Client: The target is a bacterial DUF1203 domain-containing protein: MPLRYVPMSADDARRMREGEPDAYGNAPERQISDGSGVPCRHCLDYVEAGAPYLIFALRPFSSMQPYAETGPVFMHAEVCPAHDGKSLPPILVSRDNYLLRGYSDDERIVYGTGDVVARDDLETRAKELLARSDVAAVHVRSTRYNCYQCRIVGA

The starting minibinder is: GKTLDELYAEAAELNEKKVDVLIQLLKKNGLDKYADIHANHARASFQEQLNYVKSLGDTPQAAEMAKGIIDVLKQDIAIGEAQLADKDDTPDF

Predicted starting complex, target first:
């Protein structure tokens, strides 16, 4: 089964760049990258040193519900291209391991799917989870600070 | 089995432990400037999730959802504590 890597949408990225309120009603904060670990959730690559980025709360779900984890993410403050959805994103190959969580088609967490996987096992584990009839999407989170990275679905 | 009030209290205690572990990790790695943002978001997210569950009233569904939130929090804490025990590494947001 081929995978599709789903970044923050172009519409959401535009709204944040324009200073619209984030998931908690706050304007995004602007910072300058030092080139040290600033992953963009739109292009799914890193913000280079000297470039501006935004910090804001993202709820990567269509509605509020008891499993709709909301938290801080980074994104290029300047326009960047959306990740193509097909290639393994640079932010998903830069770390030793990742946390995966499976979600149903109504966006409820599927218990027993939470798993910390080595970088080289990420795609295989995502395919295993998506092969389950009760898993419609897999979220990737960082293990160190537990930050949402992107969503993985079957293509 | 635990009452709903006991489950809600357990979940709240666990969320504060998750926040504490996250703050310790950020400070350990020289990322103190992000500590308030992460703590505030983790608390706000938890409160939104808990409010939703409480809105279901005294029901088996509320108890099941509260247990699910507890299970996720326990996993987050375990991962974070393992990270604290590890040596410092590259940034990872």
């Amino acid at each position: 089964m081929p995978l599709r890597y789903v970044p923050m949408s172009a519409d959401d990225a535009r709204r944040m760049r324009e200073g619209e309120p984030d998931a908690y009603g706050n304007a995004p904060e602007r910072q300058i990258s030092d080139g040290s670990g600033v992953p963009c959730r739109h292009c799914l690559d890193y913000v280079e040193a000297g470039a501006p980025y935004l910090i804001f709360a993202l709820r990567p779900f269509s509605s509020m519900q008891p499993y709709a984890e909301t938290g801080p993410v980074f994104m290029h403050a300047e326009v960047c291209p959306a990740h193509d959805g097909k290639s393994l994103p640079p932010i998903l190959v830069s770390r030793d391991n990742y946390l995966l969580r499976g979600y149903s088609d109504d966006e409820r967490i599927v218990y027993g799917t939470g798993d910390v996987v080595a970088r080289d096992d990420l795609e295989t584990r995502a395919k295993e989870l998506l092969a389950r009839s009760d898993v419609a999407a897999v979220h990737v989170r960082s293990t160190r600070y537990n930050c949402y990275q992107c969503r993985i679905v079957g293509a | 089995g635990k009452t709903l009030d006991e489950l809600y209290a357990e979940a709240a205690e666990l969320n504060e432990k998750k926040v504490d572990v996250l703050i310790q990790l950020l400070k350990k790695n020289g990322l103190d400037k992000y500590a308030d943002i992460h703590a505030n978001h983790a608390r706000a997210s938890f409160q939104e999730q808990l409010n939703y569950v409480k809105s279901l009233g005294d029901t088996p569904q509320a108890a099941e959802m509260a247990k699910g939130i507890i299970d996720v929090l326990k996993q987050d804490i375990a991962i974070g504590e393992a990270q604290l025990a590890d040596k410092d590494d590259t940034p990872d947001f």

Consultant: All structures and outcomes here come from comparing computed models, not from measurements.

Client: What is the expected affinity change for the binder mutant with Leu25Phe and Tyr52Phe?

Consultant: A predicted decrease. In helix 1, Phe25 meets the target's Arg144 and Tyr145 just as leucine does. In helix 2, Phe52 keeps target Pro66 but loses Gln65. Binder Asn29 also loses its hydrogen bond to target Tyr145, so either mutation could be responsible.

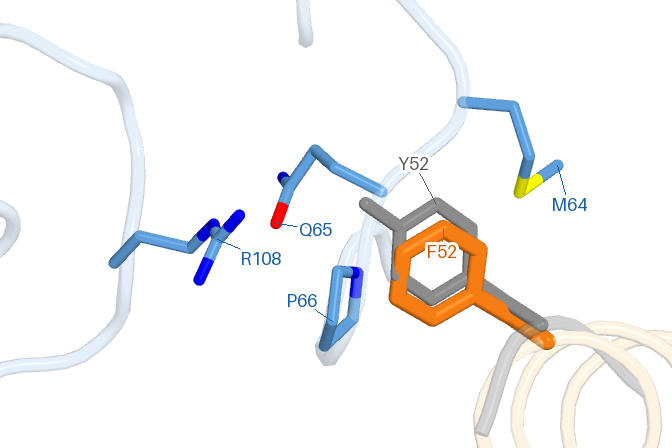
Tyr52Phe near target Gln65 and Pro66, with the old side chain gray, the new one orange and target residues blue. The close-ups each come from a single predicted structure, whose polar contacts are dashed; a bond that most other predictions lack is treated as absent in the text.

Client: Is Ser45Asp with Phe93Thr expected to enhance or reduce affinity?

Consultant: It is expected to reduce it greatly. Asp45 in helix 2 preserves serine's hydrogen bonds to target Tyr24 and Thr70. At the binder's tail, Thr93 bonds to the backbone of target Gly37 but gives up packing against Pro39 and Phe74, and backbone bonds to Arg41 and Gln149. Losing the ring is the likelier cause.

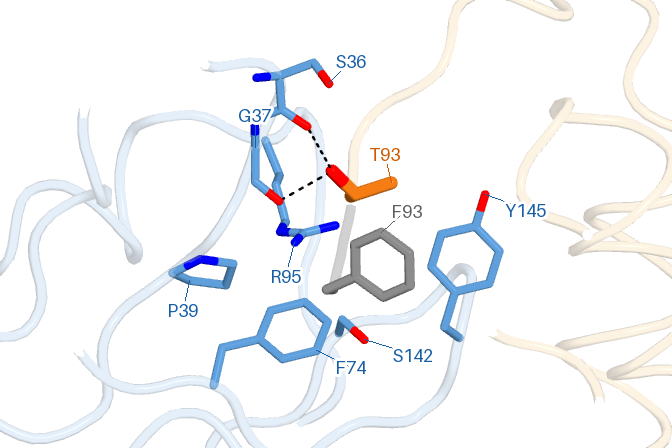
Phe93Thr with target Gly37, Pro39, Phe74 and Tyr145.

Client: Do Leu22Val and Met65Asp give the target a stronger partner?

Consultant: Yes, a stronger one is predicted, and this becomes the best design so far. Asp65 in helix 3 stays against target Pro66 and adds a salt bridge to Arg108, which methionine cannot make. Val22 in helix 1 largely withdraws from target Tyr145. The charge pair plausibly drives the gain, though contacts also shift elsewhere, including new hydrogen bonds from binder Lys33 and His38.

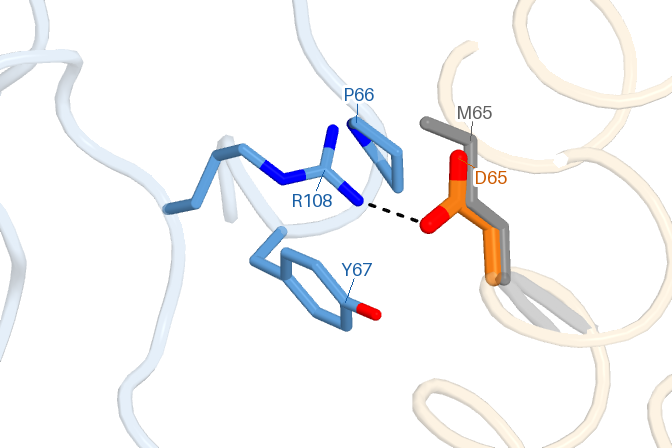
Met65Asp with target Pro66, Tyr67 and Arg108.

Client: Say we add Ala44Lys and Asp76Pro to that design. Gain, loss, or no real change in binding?

Consultant: A modelled loss. Lys44, like alanine, rests on target Tyr24. Replacing Asp76 removes an acid from beside target Glu69, but also a salt bridge to Arg101 and a hydrogen bond to Asn146. Binder Gln75 loses its own bond to that arginine, and proline may distort helix 3.

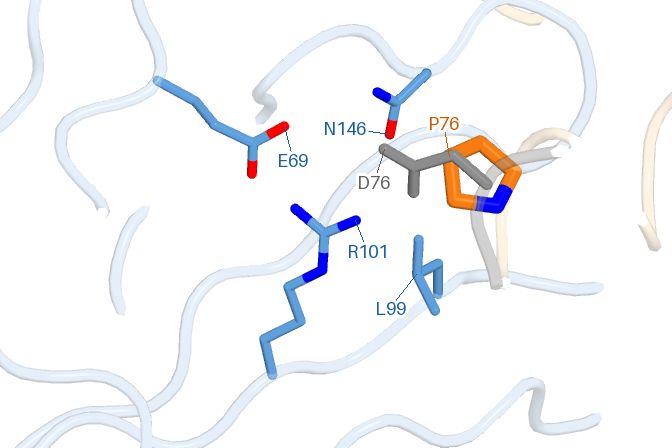
Asp76Pro with target Glu69, Arg101 and Asn146.

Client: Can Tyr52Val with Gln83Asp be regarded as beneficial for engaging the target?

Consultant: No, the pair is predicted to be inconsequential. Val52 retains tyrosine's contacts with target Met64, Gln65 and Pro66, suggesting that this loop does not require an aromatic partner. In helix 3, Asp83 only grazes target Arg144, where glutamine packs, so the added charge yields no salt bridge.

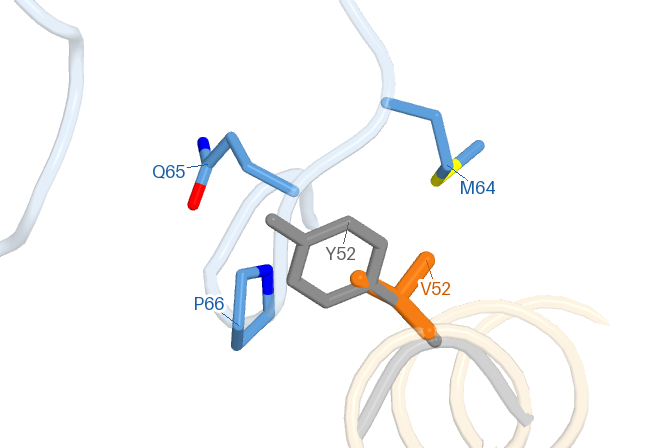
Tyr52Val with target Met64, Gln65 and Pro66.

Client: After Asp86Glu and Asp89Tyr, does the binder attach better?

Consultant: No, it is expected to attach about as before. Both sit in the binder's tail loop. Asp86 only brushes target Arg144, and Glu86 finds no stable partner. Neither residue at 89 holds a contact, so there seems little to lose.

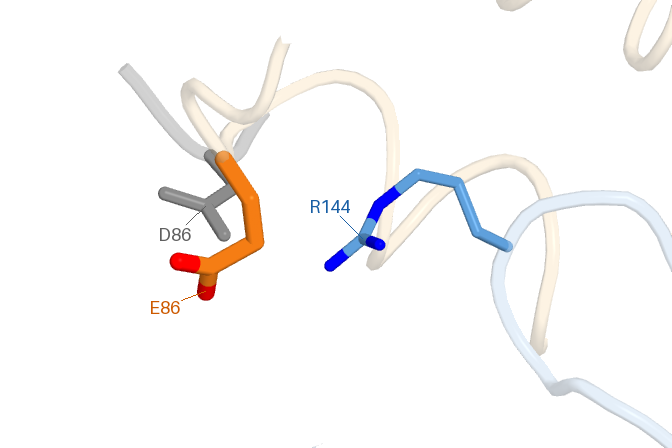
Asp86Glu with target Arg144.

Client: What affinity change is expected from Asp65Lys with Ile79Lys?

Consultant: A large predicted decrease. The mutant has no reliable bound arrangement, so I can only reason from the old contacts. Lys65 would face target Arg108 with a like charge, while Lys79 would put a charge where isoleucine in helix 3 nestles against target Leu99, Val116 and Thr143.

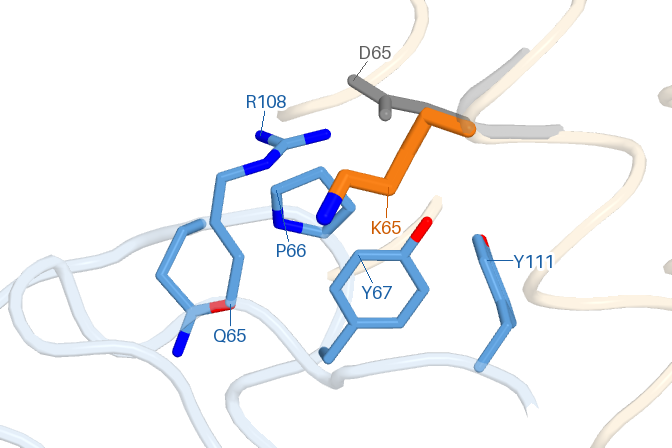
Asp65Lys laid onto the earlier design's pose, with target Pro66, Tyr67 and Arg108.

Client: Should Asn29Met with His41Trp enhance or reduce affinity?

Consultant: It is expected to reduce it. Met29 forfeits the hydrogen bond from helix 1 to target Tyr145. Trp41 in helix 2 keeps histidine's contacts with target Tyr24, Ala57, Gly71 and Pro72 and adds Ile55 and Phe56. Its bulk may unsettle neighboring contacts, or the extra packing may simply not repay the lost bond.

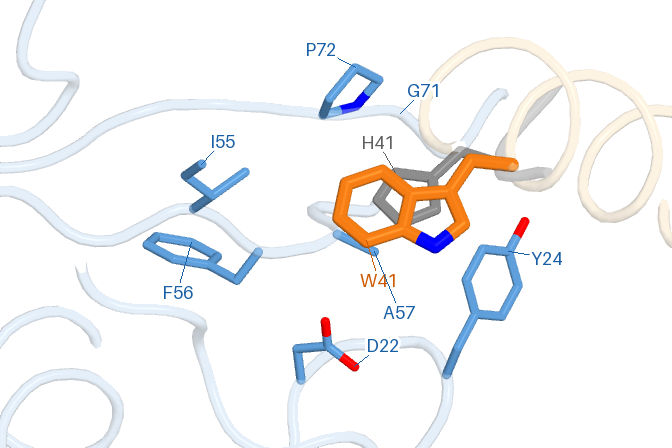
His41Trp with target Tyr24, Ile55, Phe56, Ala57 and Pro72.

Client: Would Val72Phe and Phe93Val make a stronger partner than the best design so far?

Consultant: No, a weaker one is predicted. Phe72 in helix 3 packs against target Tyr67, Arg101 and Ile109, a patch valine hardly reaches. But Val93 abandons target Pro72, Phe74, Tyr145 and Cys147, again suggesting that the terminal ring matters.

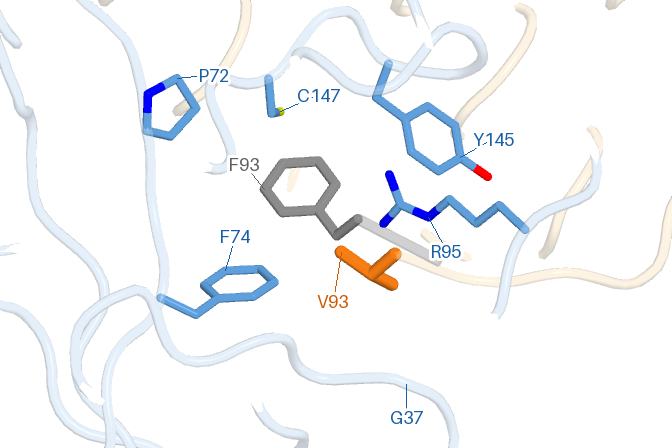
Phe93Val with target Pro72, Phe74, Tyr145 and Cys147.

Client: Suppose we introduce Lys18Pro and Glu48Leu. Gain, loss, or no real change?

Consultant: A large computed loss. Glu48 in helix 2 forms a salt bridge with target Arg59 and a hydrogen bond with Tyr24, whereas leucine keeps only the contact with Met64. Binder Lys18 has little contact to lose, but proline could disrupt helix 1.

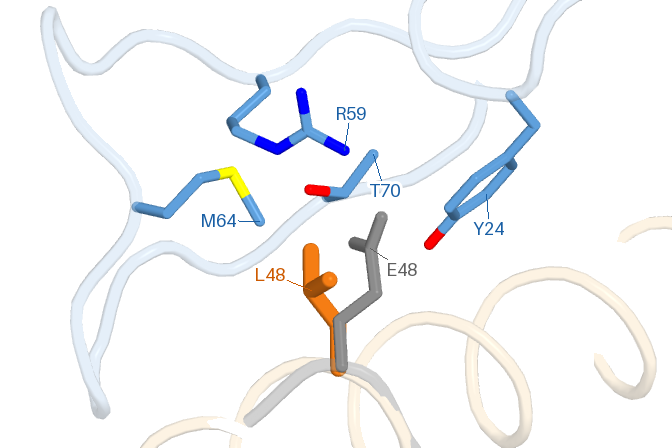
Glu48Leu with target Tyr24, Arg59 and Met64.

Client: Is Asn29Gln with Asp65Met beneficial for engagement?

Consultant: No, it is predicted to be detrimental. Gln29 preserves the hydrogen bond to target Tyr145, while Met65 still touches target Pro66 but cannot pair with Arg108. That supports the value of the salt bridge, although the second mutation prevents a clean test.

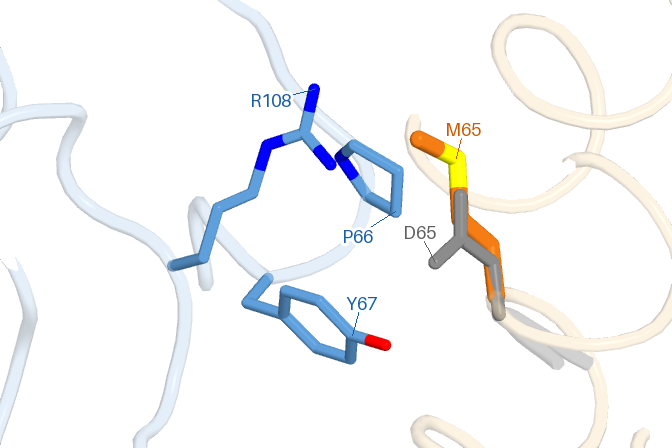
Asp65Met with target Pro66, Tyr67 and Arg108.

Client: With Glu48Phe and Asp92Ile, does the binder attach better?

Consultant: No, it is modelled to attach far less well. Phe48 lies against target Tyr24 without the hydrogen bond or the Arg59 salt bridge. In the tail, Ile92 has a backbone bond to target Arg95 in place of aspartate's salt bridge, and loses a hydrogen bond to Tyr46. Hydrophobic groups seem poor substitutes for these acids.

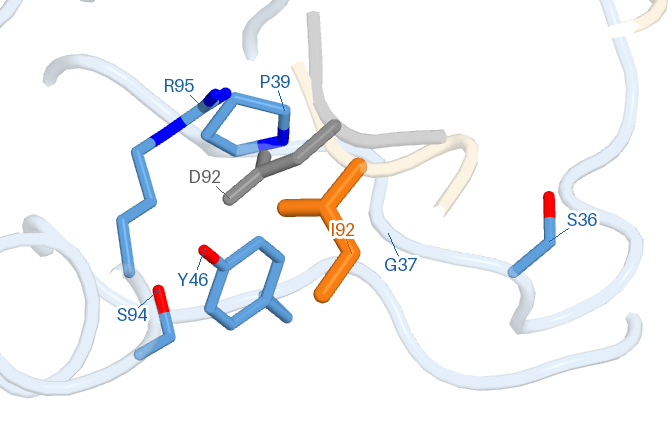
Asp92Ile with target Tyr46 and Arg95.

Client: What is the expected affinity change for the Leu25Gln, Leu31Phe mutant?

Consultant: None to speak of is predicted. Gln25 and, in helix 2, Phe31 both maintain the leucines' packing against target Tyr145, and the glutamine also reaches Arg144. These positions appear to accept quite different side chains.

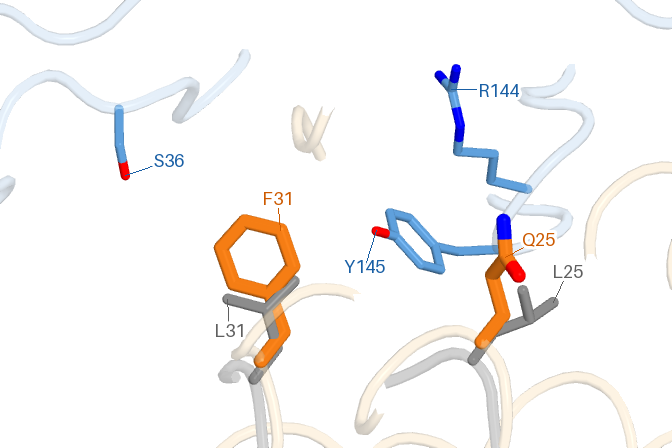
Leu25Gln and Leu31Phe with target Arg144 and Tyr145.

Client: Is Gln83Met with Asp89Asn likely to be enhancing or reducing?

Consultant: It is expected to be neither. Met83 leans on target Arg144 as glutamine does and adds Thr143, without evident benefit. Binder position 89 remains without a lasting partner, charged or not.

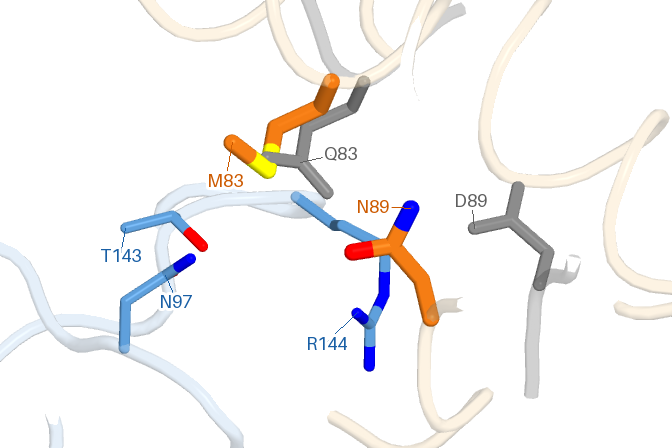
Gln83Met and Asp89Asn with target Thr143 and Arg144.

Client: Does the target get a stronger partner from Glu48Asn and Asp65Phe?

Consultant: No, a far weaker one is predicted. Asn48 touches target Met64 but loses Tyr24 and Arg59. Phe65 spreads over target Pro66, Tyr67 and Arg108 with no charge to offer. Two salt bridges disappear together, and the added packing apparently cannot replace them.

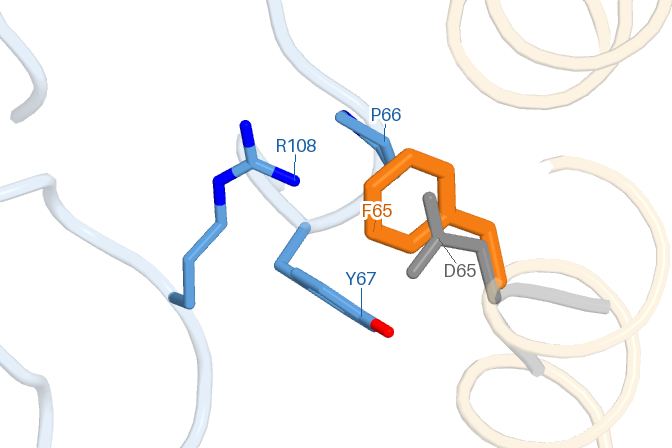
Asp65Phe with target Pro66, Tyr67 and Arg108.

Client: Say we build in His38Phe and Asp89Thr. Gain, loss, or no real change?

Consultant: No real change in computed binding. Phe38 in helix 2 keeps target Pro72 and trades a hydrogen bond to the Tyr145 backbone for contact with Cys147, perhaps an even exchange. Thr89 merely skims target Arg144.

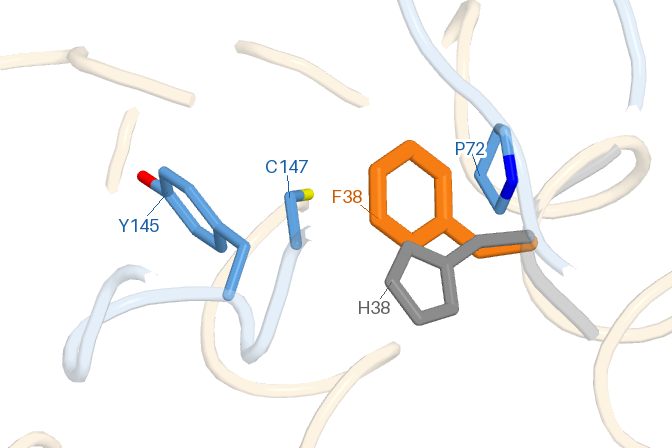
His38Phe with target Pro72, Tyr145 and Cys147.

Client: Can Asn29Arg with Asp89Glu be considered beneficial?

Consultant: No, it is predicted to make little difference. Arg29 keeps the hydrogen bond to target Tyr145 and adds packing there, which may offset its closeness to the positive target Arg144. Glu89, like aspartate, makes no persistent contact.

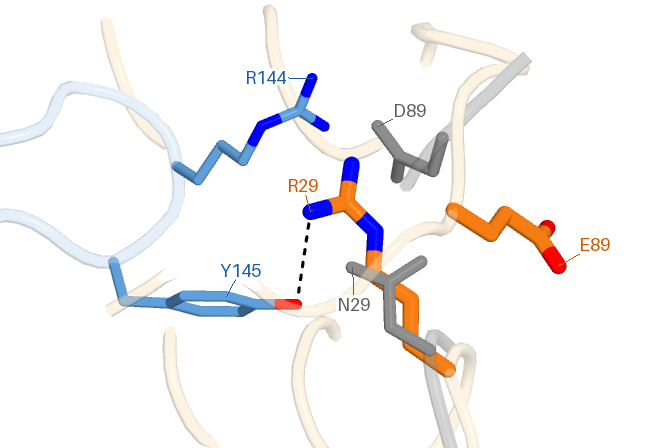
Asn29Arg and Asp89Glu with target Arg144 and Tyr145.

Client: After Leu31Ala and Gln49Arg, does the binder attach better than before?

Consultant: Yes, it is predicted to attach better, and both mutations are kept. Gln49 in helix 2 touches only target Pro66. Arginine hydrogen-bonds to that residue's backbone and extends along Tyr67, Ala68 and Glu69. Ala31 nearly lets go of target Tyr145, so arginine's reach is the likelier source of the gain, though it is not tested alone.

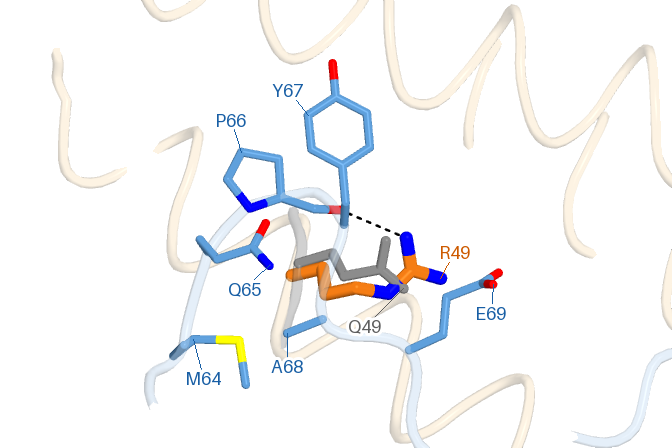
Gln49Arg with target Pro66, Tyr67, Ala68 and Glu69.

Client: Which design is best overall?

Consultant: The one carrying Leu22Val, Leu31Ala, Gln49Arg and Met65Asp, which is predicted to bind far better than the start, with a confidently modelled interface: GKTLDELYAEAAELNEKKVDVVIQLLKKNGADKYADIHANHARASFQERLNYVKSLGDTPQAAEDAKGIIDVLKQDIAIGEAQLADKDDTPDF

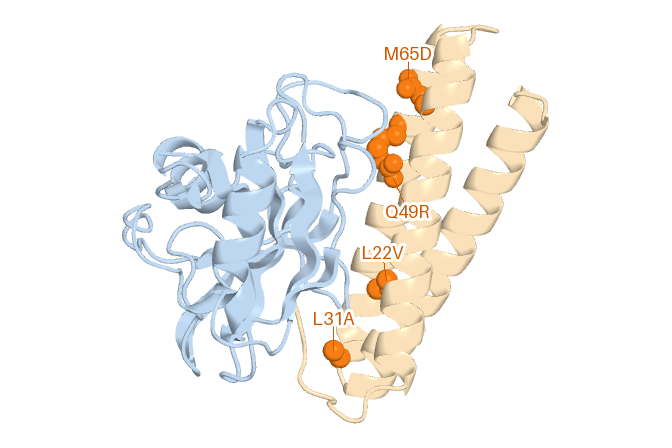
The final complex, with the target pale blue, the binder pale orange and side chains that differ from the start as orange spheres.

Client: What does this target want from a binder?

Consultant: The predictions favor acids facing its arginines: binder Glu48, Asp65, Asp76 and Asp92 opposite target Arg59, Arg108, Arg101 and Arg95, respectively. They also favor a long hydrogen-bond donor at binder position 49 along the target's Pro66 loop, and an aromatic ring at 93 against target Phe74 and Tyr145. A hydrogen-bonding side chain at 29 and a hydrophobic one at 79 look worth keeping. Since the mutations come in pairs, each assignment is an inference.

Binder positions 31, 38, 83, 86 and 89 appear tolerant. The predictions argue against neutralizing or reversing the key acids, shrinking Phe93, placing proline in the helices, or adding bulk at the price of a salt bridge.